The starting design is an antibody Fv set against a WD40 repeat domain-containing protein from Streptomyces, possibly just one domain of it. Every structure and binding effect here is computed, and nothing has been measured.

Target: MTGHTGAVRCVTFSPDGQLVASTGDDATVRFWSPVAGRPLGKPLTGHHGPVTGVSFAPNGGLLSTTGTDRTLRLWPHPAI

Starting design: VH: QVQLKESGPGLVAPSQSLSITCTVSGFSLSYYAVNWVRQPPGKGLEWLGMIKTGGSTSYNSALKSRLSISKDNSKSQVFLKMNSLHTDDTARYYCARREGNYLEYWGQGTTLTVSS VL: DIQMTQSPASLSASVGETVTITCRASGNIYNALAWYQQKQGKSPQLLVYYGSRLEDGVPSRFSGSGSGTQYSLKINSLQPEDFGSYYCQHLFLTPYTFGGGTKLEIK

Structure prediction before any mutation:
């Protein structure tokens, strides 16, 4: 998976395995199709600095991220 | 080029059933969810349902007893079926490819008229 | 089910004015909010995704804002081509309901 303009910090699969989320030093959260090997939608921005952690909520509607900007953020994620 | 195109019967009598086909090109239904949206004449957009890459579906709560969405990945087709048609089902019907948390690519829509 | 309340239902404004359309969700949608423009006889076109991000090719006079349950679309320096209908939609959890729409008429 390529598209981050810096180090990739964290990557995880959604609970159903249909989606991958990645985070990086470019302060973005990105979604990928593991089957297609390609990006899904546009990168999400909001963190001010590297995004260091990512986790999917059990219900599949939300993604949480942590960053060096000392924030925890909640994002919706694609339902594919 | 990503394209979606709806085709359907145009005119159907009340109480009958409908099948509308969305034919897609430029992408695989194995990779993207497809949504159905309708618009009655002069009125707003109404979300009908979605079929995900793995074939699971979700429906508009008010219509779900009458709706069925299926697909054939090998034919690049998504099907919308609706039973027990009423004149209120007269609308333009769209299919749209889901991107992230938004619908970026839409078909041109096909008009269904439900009339005696 | 999350409902979207969009206002106003219709709006008349002159070229060069600034207009704002609002959507309120009945529950938190976490910026899973899209804005669409629909010109008469055409399919909807994405303007804004994730509450505030402009789709490629959309003029910078359009902007989206908001969070939680409250979202707005603003059009600065209104142009004749901005005439049409506007819809919000949430895409958080199904059903992915639309707002009732806003018909924007140019005076």
């Amino acid at each position: 998976m390529t598209g981050h303009t810096g180090a990739v910090r964290c990557v995880t699969f959604s609970p159903d395995g249909q989606l991958v989320a990645s985070t990086g030093d470019d302060a973005t959260v990105r979604f990928w199709s593991p089957v297609a090997g390609r990006p899904l939608g546009k990168p999400l921005t909001g963190h001010h600095g590297p995004v260091t952690g990512v986790s999917f909520a059990p219900n599949g509607g939300l993604l949480s991220t942590t960053g060096t900007d000392r924030t925890l953020r909640l994002w919706p994620h694609p339902a594919i | 080029q990503v394209q979606l195109k709806e085709s359907g019967p145009g005119l159907v009598a009340p109480s009958q059933s409908l099948s509308i086909t969305c034919t897609v090109s430029g992408f695989s239904l194995s990779y993207y969810a497809v949504n159905w949206v309708r618009q009655p004449p002069g009125k707003g957009l109404e979300w009908l349902g979605m079929i995900k890459t793995g074939g699971s579906t979700s429906y508009n709560s008010a219509l779900k007893s009458r709706l069925s969405i299926s697909k054939d990945n090998s034919k690049s087709q998504v099907f919308l079926k609706m039973n027990s048609l009423h004149t209120d089902d007269t609308a333009r019907y769209y299919c749209a490819r889901r991107e992230g948390n938004y619908l970026e690519y839409w078909g041109q829509g096909t008009t269904l008229t439900v009339s005696s | 089910d999350i409902q979207m309340t969009q206002s106003p239902a219709s709006l008349s404004a002159s070229v060069g004015e600034t207009v704002t359309i609002t959507c309120r969700a009945s529950g938190n949608i976490y910026n899973a909010l899209a804005w669409y423009q629909q010109k008469q006889g055409k399919s909807p076109q994405l303007l804004v995704y994730y509450g505030s991000r402009l789709e490629d090719g959309v003029p910078s006079r359009f902007s989206g804002s908001g969070s939680g349950t409250q979202y707005s679309l603003k059009i600065n320096s209104l142009q004749p081509e901005d005439f049409g209908s506007y819809y919000c939609q949430h895409l958080f959890l199904t059903p992915y309901t639309f707002g009732g729409g806003t018909k924007l008429e140019i005076k």

Residues are numbered sequentially along each chain. The heavy chain reaches the target's V35, A36 and L40 and its tail, P76 to I80. The light chain lays aromatic rings over L44, L62 and L74 to P76. Between them, target K42 forms salt bridges with heavy-chain E104 and light-chain E55.

What does heavy-chain Y102F + light-chain F92L do in the two CDR3 loops?

Result: Predicted binding hardly changes. Without its hydroxyl, position 102 loses a hydrogen bond to the backbone of target K42, and the E104 salt bridge also goes. The smaller leucine keeps target L62 but leaves G61. These contacts seem dispensable here, and the start remains the working design.

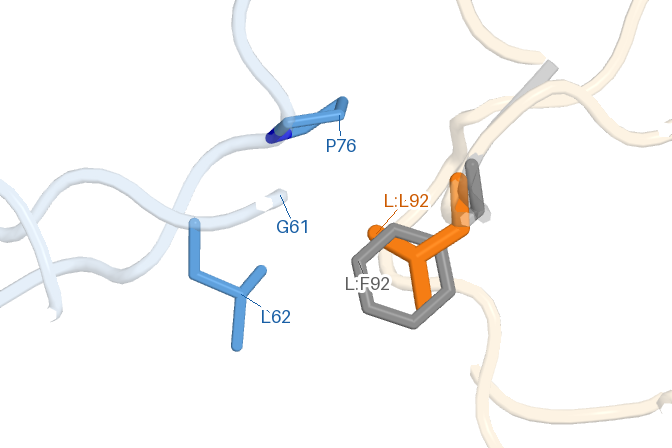
Light-chain F92L beside target G61, L62 and P76, with the old side chain gray, the new one orange and target residues blue. Only one of the repeated predictions is pictured each time, with dashes for its possible hydrogen bonds; the discussion ignores those that don't recur across predictions.

How does light-chain A32Y + Y50D + Y96H fare, with a swap in each CDR?

Result: It is predicted to impair binding severely, and no reliable pose emerges. A32 had rested on target P76, Y50 had covered L44, W75 and P76, and Y96 had grazed A79. Crowding the proline or putting a charge on this nonpolar patch could each be responsible.

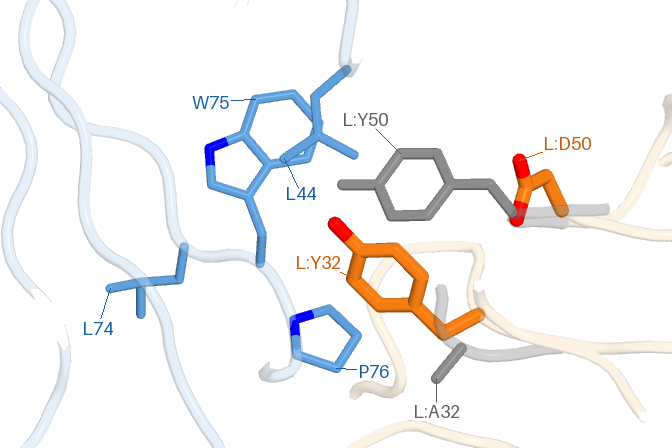
Light-chain A32Y + Y50D with target L44, L74, W75 and P76.

What about heavy-chain R98K + N101Y in CDR-H3, with light-chain E55D?

Result: The score is about level. Tyrosine spreads over target F31, L44, P76 and P78, where asparagine met only P76 and H77. Lysine bonds to the backbone of A79, and aspartate keeps the K42 salt bridge. Heavy-chain Y102 and E104 lose their bonds to K42, perhaps cancelling the gains.

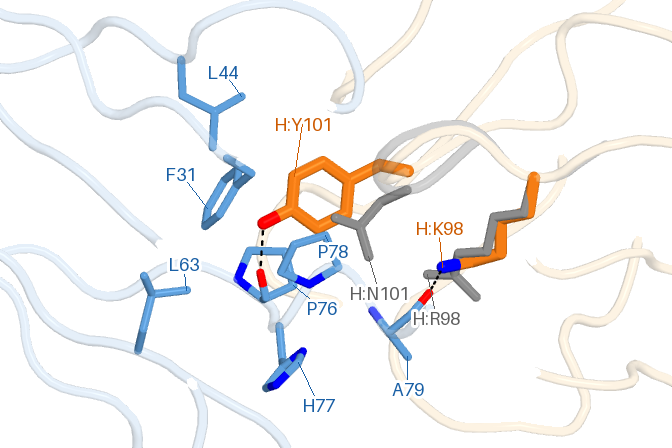
Heavy-chain N101Y + R98K near target F31, L44 and P76 to A79.

Where does heavy-chain Y31R + G100K + Y102W take us?

Result: This is expected to hurt badly, leaving the placement uncertain. The swaps remove a ring from target V35 and A36, put a long cation where glycine skimmed G41 and P78, and enlarge the residue bonded to K42. Added positive charge may sit poorly near target R38 and K42.

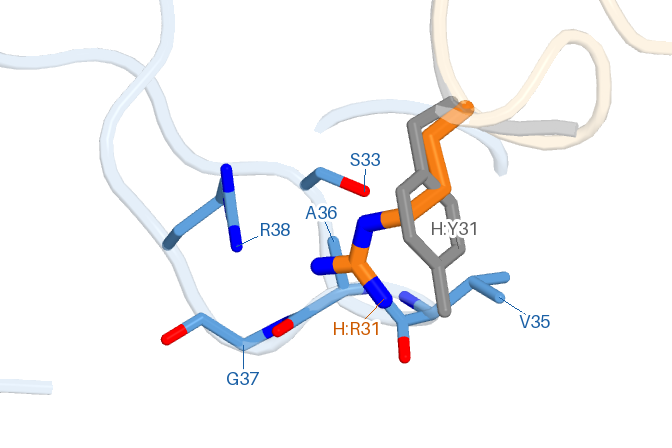
Heavy-chain Y31R, laid onto the earlier design's pose, with target S33 and V35 to R38.

Does heavy-chain G54R + R98H + N101V change anything?

Result: Little difference in binding is predicted. Arginine reaches from CDR-H2 to hydrogen-bond with target Q18, where glycine had no lasting contact. Histidine stays against A79, while valine keeps P76 but cannot make asparagine's bond to H77. Gain and loss may balance.

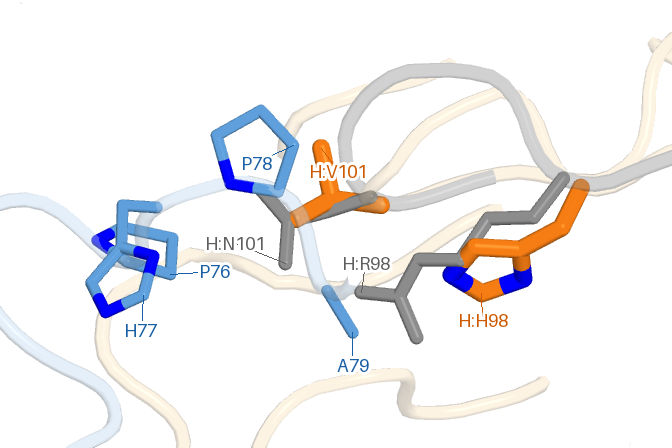
Heavy-chain N101V + R98H along target P76 to A79.

What follows from light-chain Y49R + F92M, in the framework and CDR-L3?

Result: The pair is far inferior by the score and yields no dependable pose. Y49 had leaned on target K42, so arginine there could repel the lysine. Methionine also replaces the rigid ring that lay on G61 and L62.

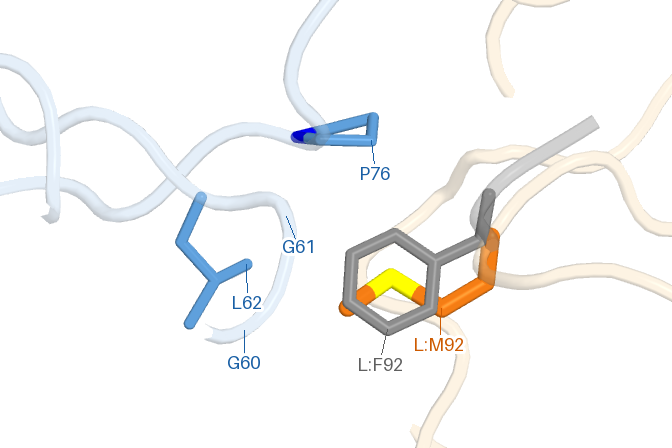
Light-chain F92M beside target G60, G61, L62 and P76.

How about heavy-chain T53A + N101T + Y102F?

Result: It is expected neither to help nor to hurt. The old side chains' hydrogen bonds to target I80, H77 and K42 all disappear, leaving only glancing contact from these positions. The contacts do not explain why this costs so little.

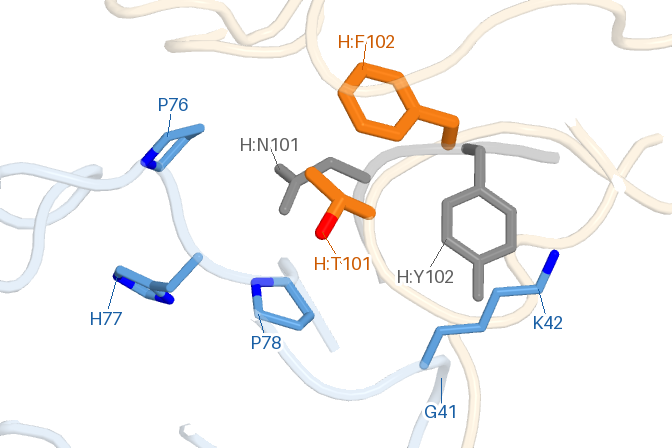
Heavy-chain N101T + Y102F with target G41, K42 and P76 to P78.

What happens with heavy-chain Y32D and light-chain Y49W + D56L?

Result: Predicted binding holds roughly steady. In CDR-H1, aspartate trades packing on target L40 for a salt bridge to R38, though heavy-chain R97 now lies unfavorably near that arginine. Tryptophan still leans on K42, while leucine loses a faint touch there. The start is still the working design.

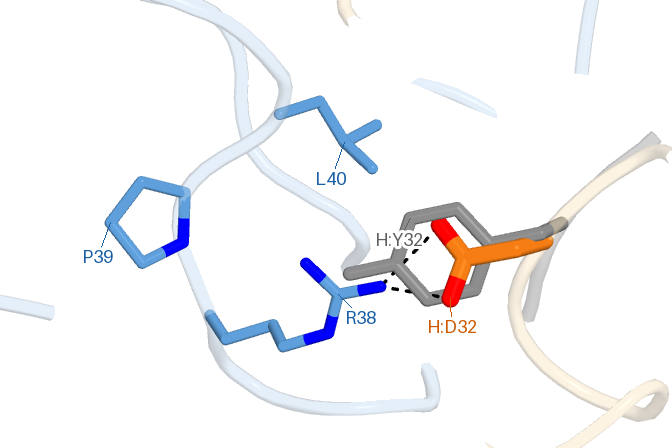
Heavy-chain Y32D beside target R38, P39 and L40.

What do we get from heavy-chain K52Y + N101Y with light-chain F92V?

Result: The swaps are predicted to diminish binding sharply, with no trustworthy pose. Since N101Y was tolerated in round three, suspicion leans toward the ring replacing a flexible lysine on target I80, or the short valine replacing a ring on L62.

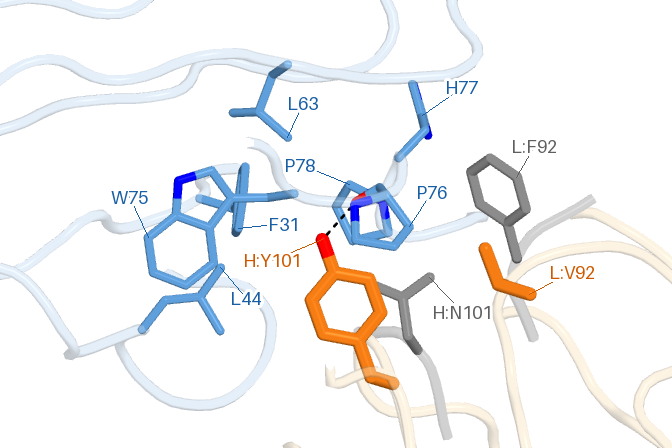
Heavy-chain N101Y + light-chain F92V near target F31, L44, L63 and W75 to P78.

And heavy-chain G54R + light-chain R53Q, one in each CDR2?

Result: This is predicted to improve binding, and it becomes the working design. Arginine again bonds to target Q18. Glutamine preserves the old hydrogen bonds to T45, adds one to the backbone of P43 and packs against L44. Its amide can both donate and accept, which plausibly suits exposed backbone, but neither swap is tested alone.

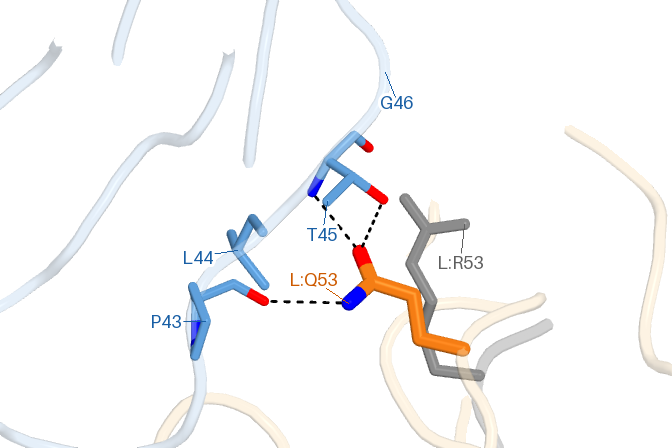
Light-chain R53Q along target P43 to G46.

From there, what does heavy-chain Y31L + N101Y with light-chain F92Y do?

Result: It is expected to hurt, so it is dropped. Y101 again covers the patch around target F31, and Y92 adds P76. However, leucine keeps only A36 of the V35 and A36 pair, heavy-chain Y32 leaves L40, and light-chain Q53 loses P43. Filling the center may unsettle the edges.

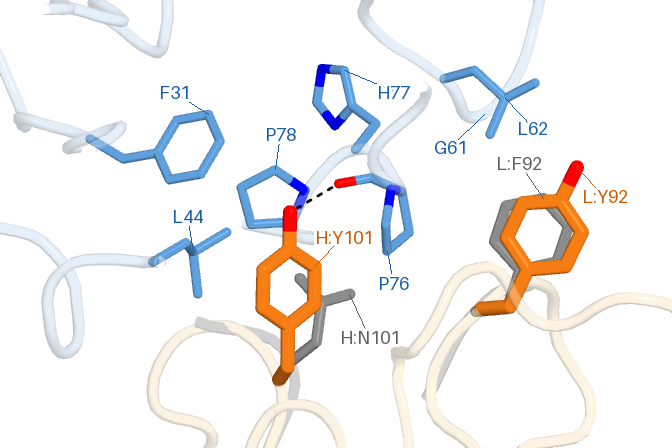
Heavy-chain N101Y + light-chain F92Y among target F31, L44, G61, L62 and P76 to P78.

What of heavy-chain R54A with light-chain F92E + L93M?

Result: A steep drop in binding is predicted, and the pose becomes uncertain. Alanine cannot supply the bond to target Q18, and glutamate brings charge to a position that packed on nonpolar L62. L93 had only brushed G60 and G61, so the first two swaps are likelier causes.

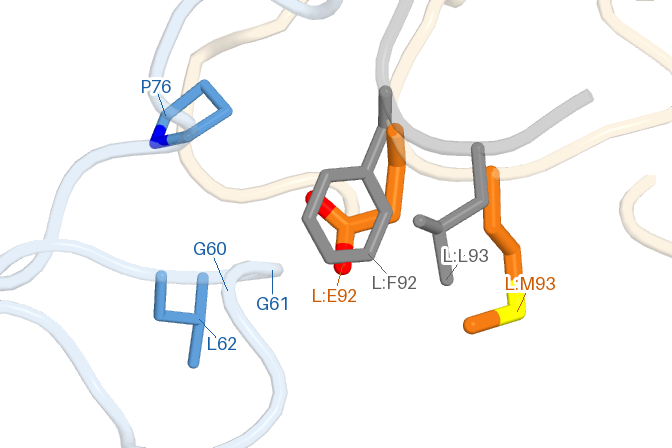
Light-chain F92E + L93M near target G60, G61, L62 and P76.

How does heavy-chain Y31M + K52R + G100W compare?

Result: By the score, it is greatly inferior. Tryptophan gains target F31, L44 and P78, but methionine loses V35 and arginine keeps I80 without A79. Heavy-chain T53 loses its bond to I80, and light-chain Q53 leaves P43 and L44. The bulky indole may displace its neighbors.

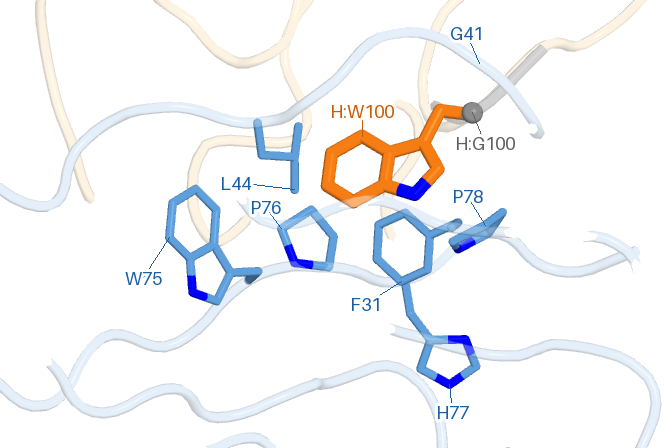
Heavy-chain G100W among target F31, G41, L44 and W75 to P78.

What comes of heavy-chain K52R + R98Q with light-chain A32G?

Result: The trio is predicted to boost binding and joins the working design. Arginine stays on target I80, glutamine only grazes A79, and glycine eases off P76. Nearby, heavy-chain G100 gains a backbone-to-backbone hydrogen bond with A79, and light-chain Y30 and N31 reach W75, although T53's bond to I80 is lost. Trimming side chains may let the loops settle closer.

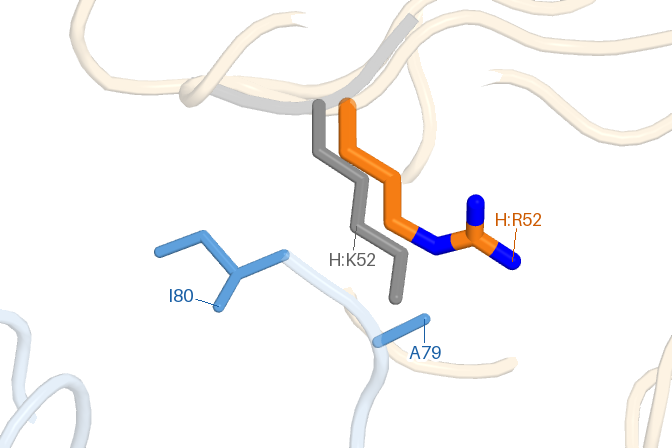
Heavy-chain K52R beside target A79 and I80.

What about heavy-chain T53S + L103T with light-chain L91S?

Result: This is superior by the score, and all three are carried forward. Where threonine only packed on target I80, serine bonds to it backbone to backbone and also hydrogen-bonds to Q18. Positions 103 and 91 have little or no target contact before or after, so any effect is probably indirect. Heavy-chain N101 gains P78, and light-chain Y30 gains P76.

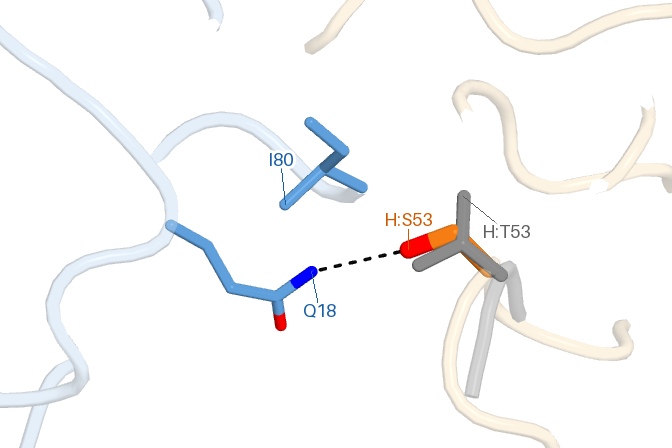
Heavy-chain T53S with target Q18 and I80.

How does CDR-H3 respond to heavy-chain G100I + N101V?

Result: The pair is predicted to impair binding heavily. Isoleucine packs on target F31 and P78 but forfeits glycine's backbone bond to A79. Valine keeps P76 while losing P78 and the H77 bond. N101V was tolerated on the starting design, which points tentatively to the lost glycine.

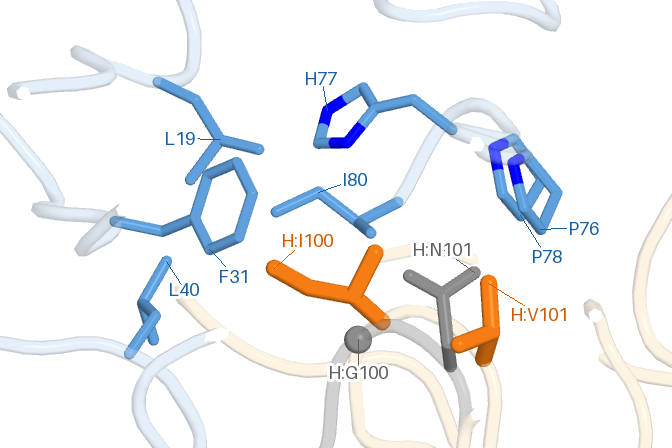
Heavy-chain G100I + N101V near target F31, L40, P76 to P78 and I80.

What does heavy-chain Y32F + light-chain Y50R bring?

Result: Binding is predicted to diminish, and the working design stands. Phenylalanine keeps target L40. Arginine stays on L44 and adds bonds to the backbone of K42 and P43, yet heavy-chain N101 loses P78. A cation near K42 may be costly, though the contacts do not settle it.

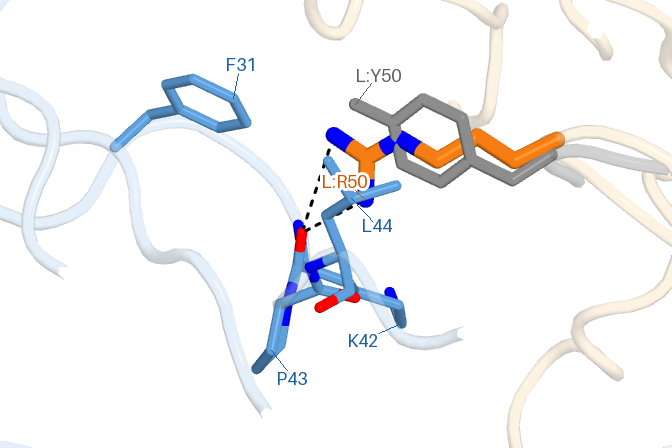
Light-chain Y50R with target F31, K42, P43 and L44.

The best design overall comes from round fifteen. It carries heavy-chain K52R + T53S + G54R + R98Q + L103T and light-chain A32G + R53Q + L91S, has a confidently modelled interface, and is far superior to the start by the score.

Final design: VH: QVQLKESGPGLVAPSQSLSITCTVSGFSLSYYAVNWVRQPPGKGLEWLGMIRSRGSTSYNSALKSRLSISKDNSKSQVFLKMNSLHTDDTARYYCARQEGNYTEYWGQGTTLTVSS VL: DIQMTQSPASLSASVGETVTITCRASGNIYNGLAWYQQKQGKSPQLLVYYGSQLEDGVPSRFSGSGSGTQYSLKINSLQPEDFGSYYCQHSFLTPYTFGGGTKLEIK

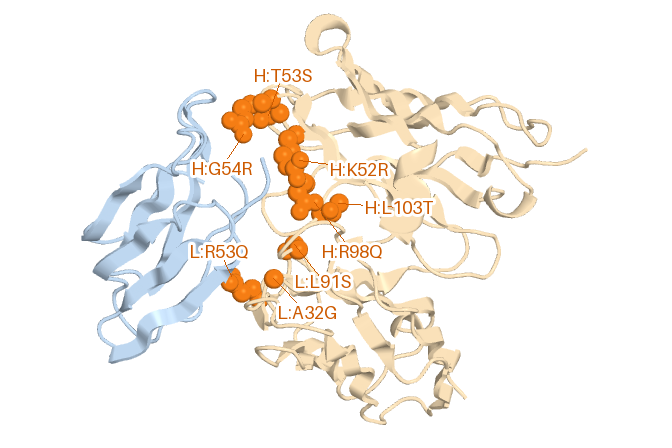
The whole final complex, with the target pale blue, the binder pale orange and the changed side chains as orange spheres.

So what does this target want? The predictions favor close backbone contact with its tail: glycine at heavy-chain 100 against A79, and serine at heavy-chain 53 against I80, with arginines on either side packing on I80 and Q18. They favor an amide at light-chain 53 for P43 to T45, and acids at heavy-chain 104 and light-chain 55 for K42. The best design keeps rings at heavy-chain 31 and light-chain 30, 49, 50 and 92, covering V35, A36, K42, L44, L62 and L74 to P76, with small residues at light-chain 32 and 91. Heavy-chain 101 appears more forgiving.

The predictions disfavor bulk at heavy-chain 100, new positive charge near K42, and acids on the nonpolar patches. Swaps always come in groups here, so each preference is an inference, but added contacts alone repeatedly fail to improve predicted binding.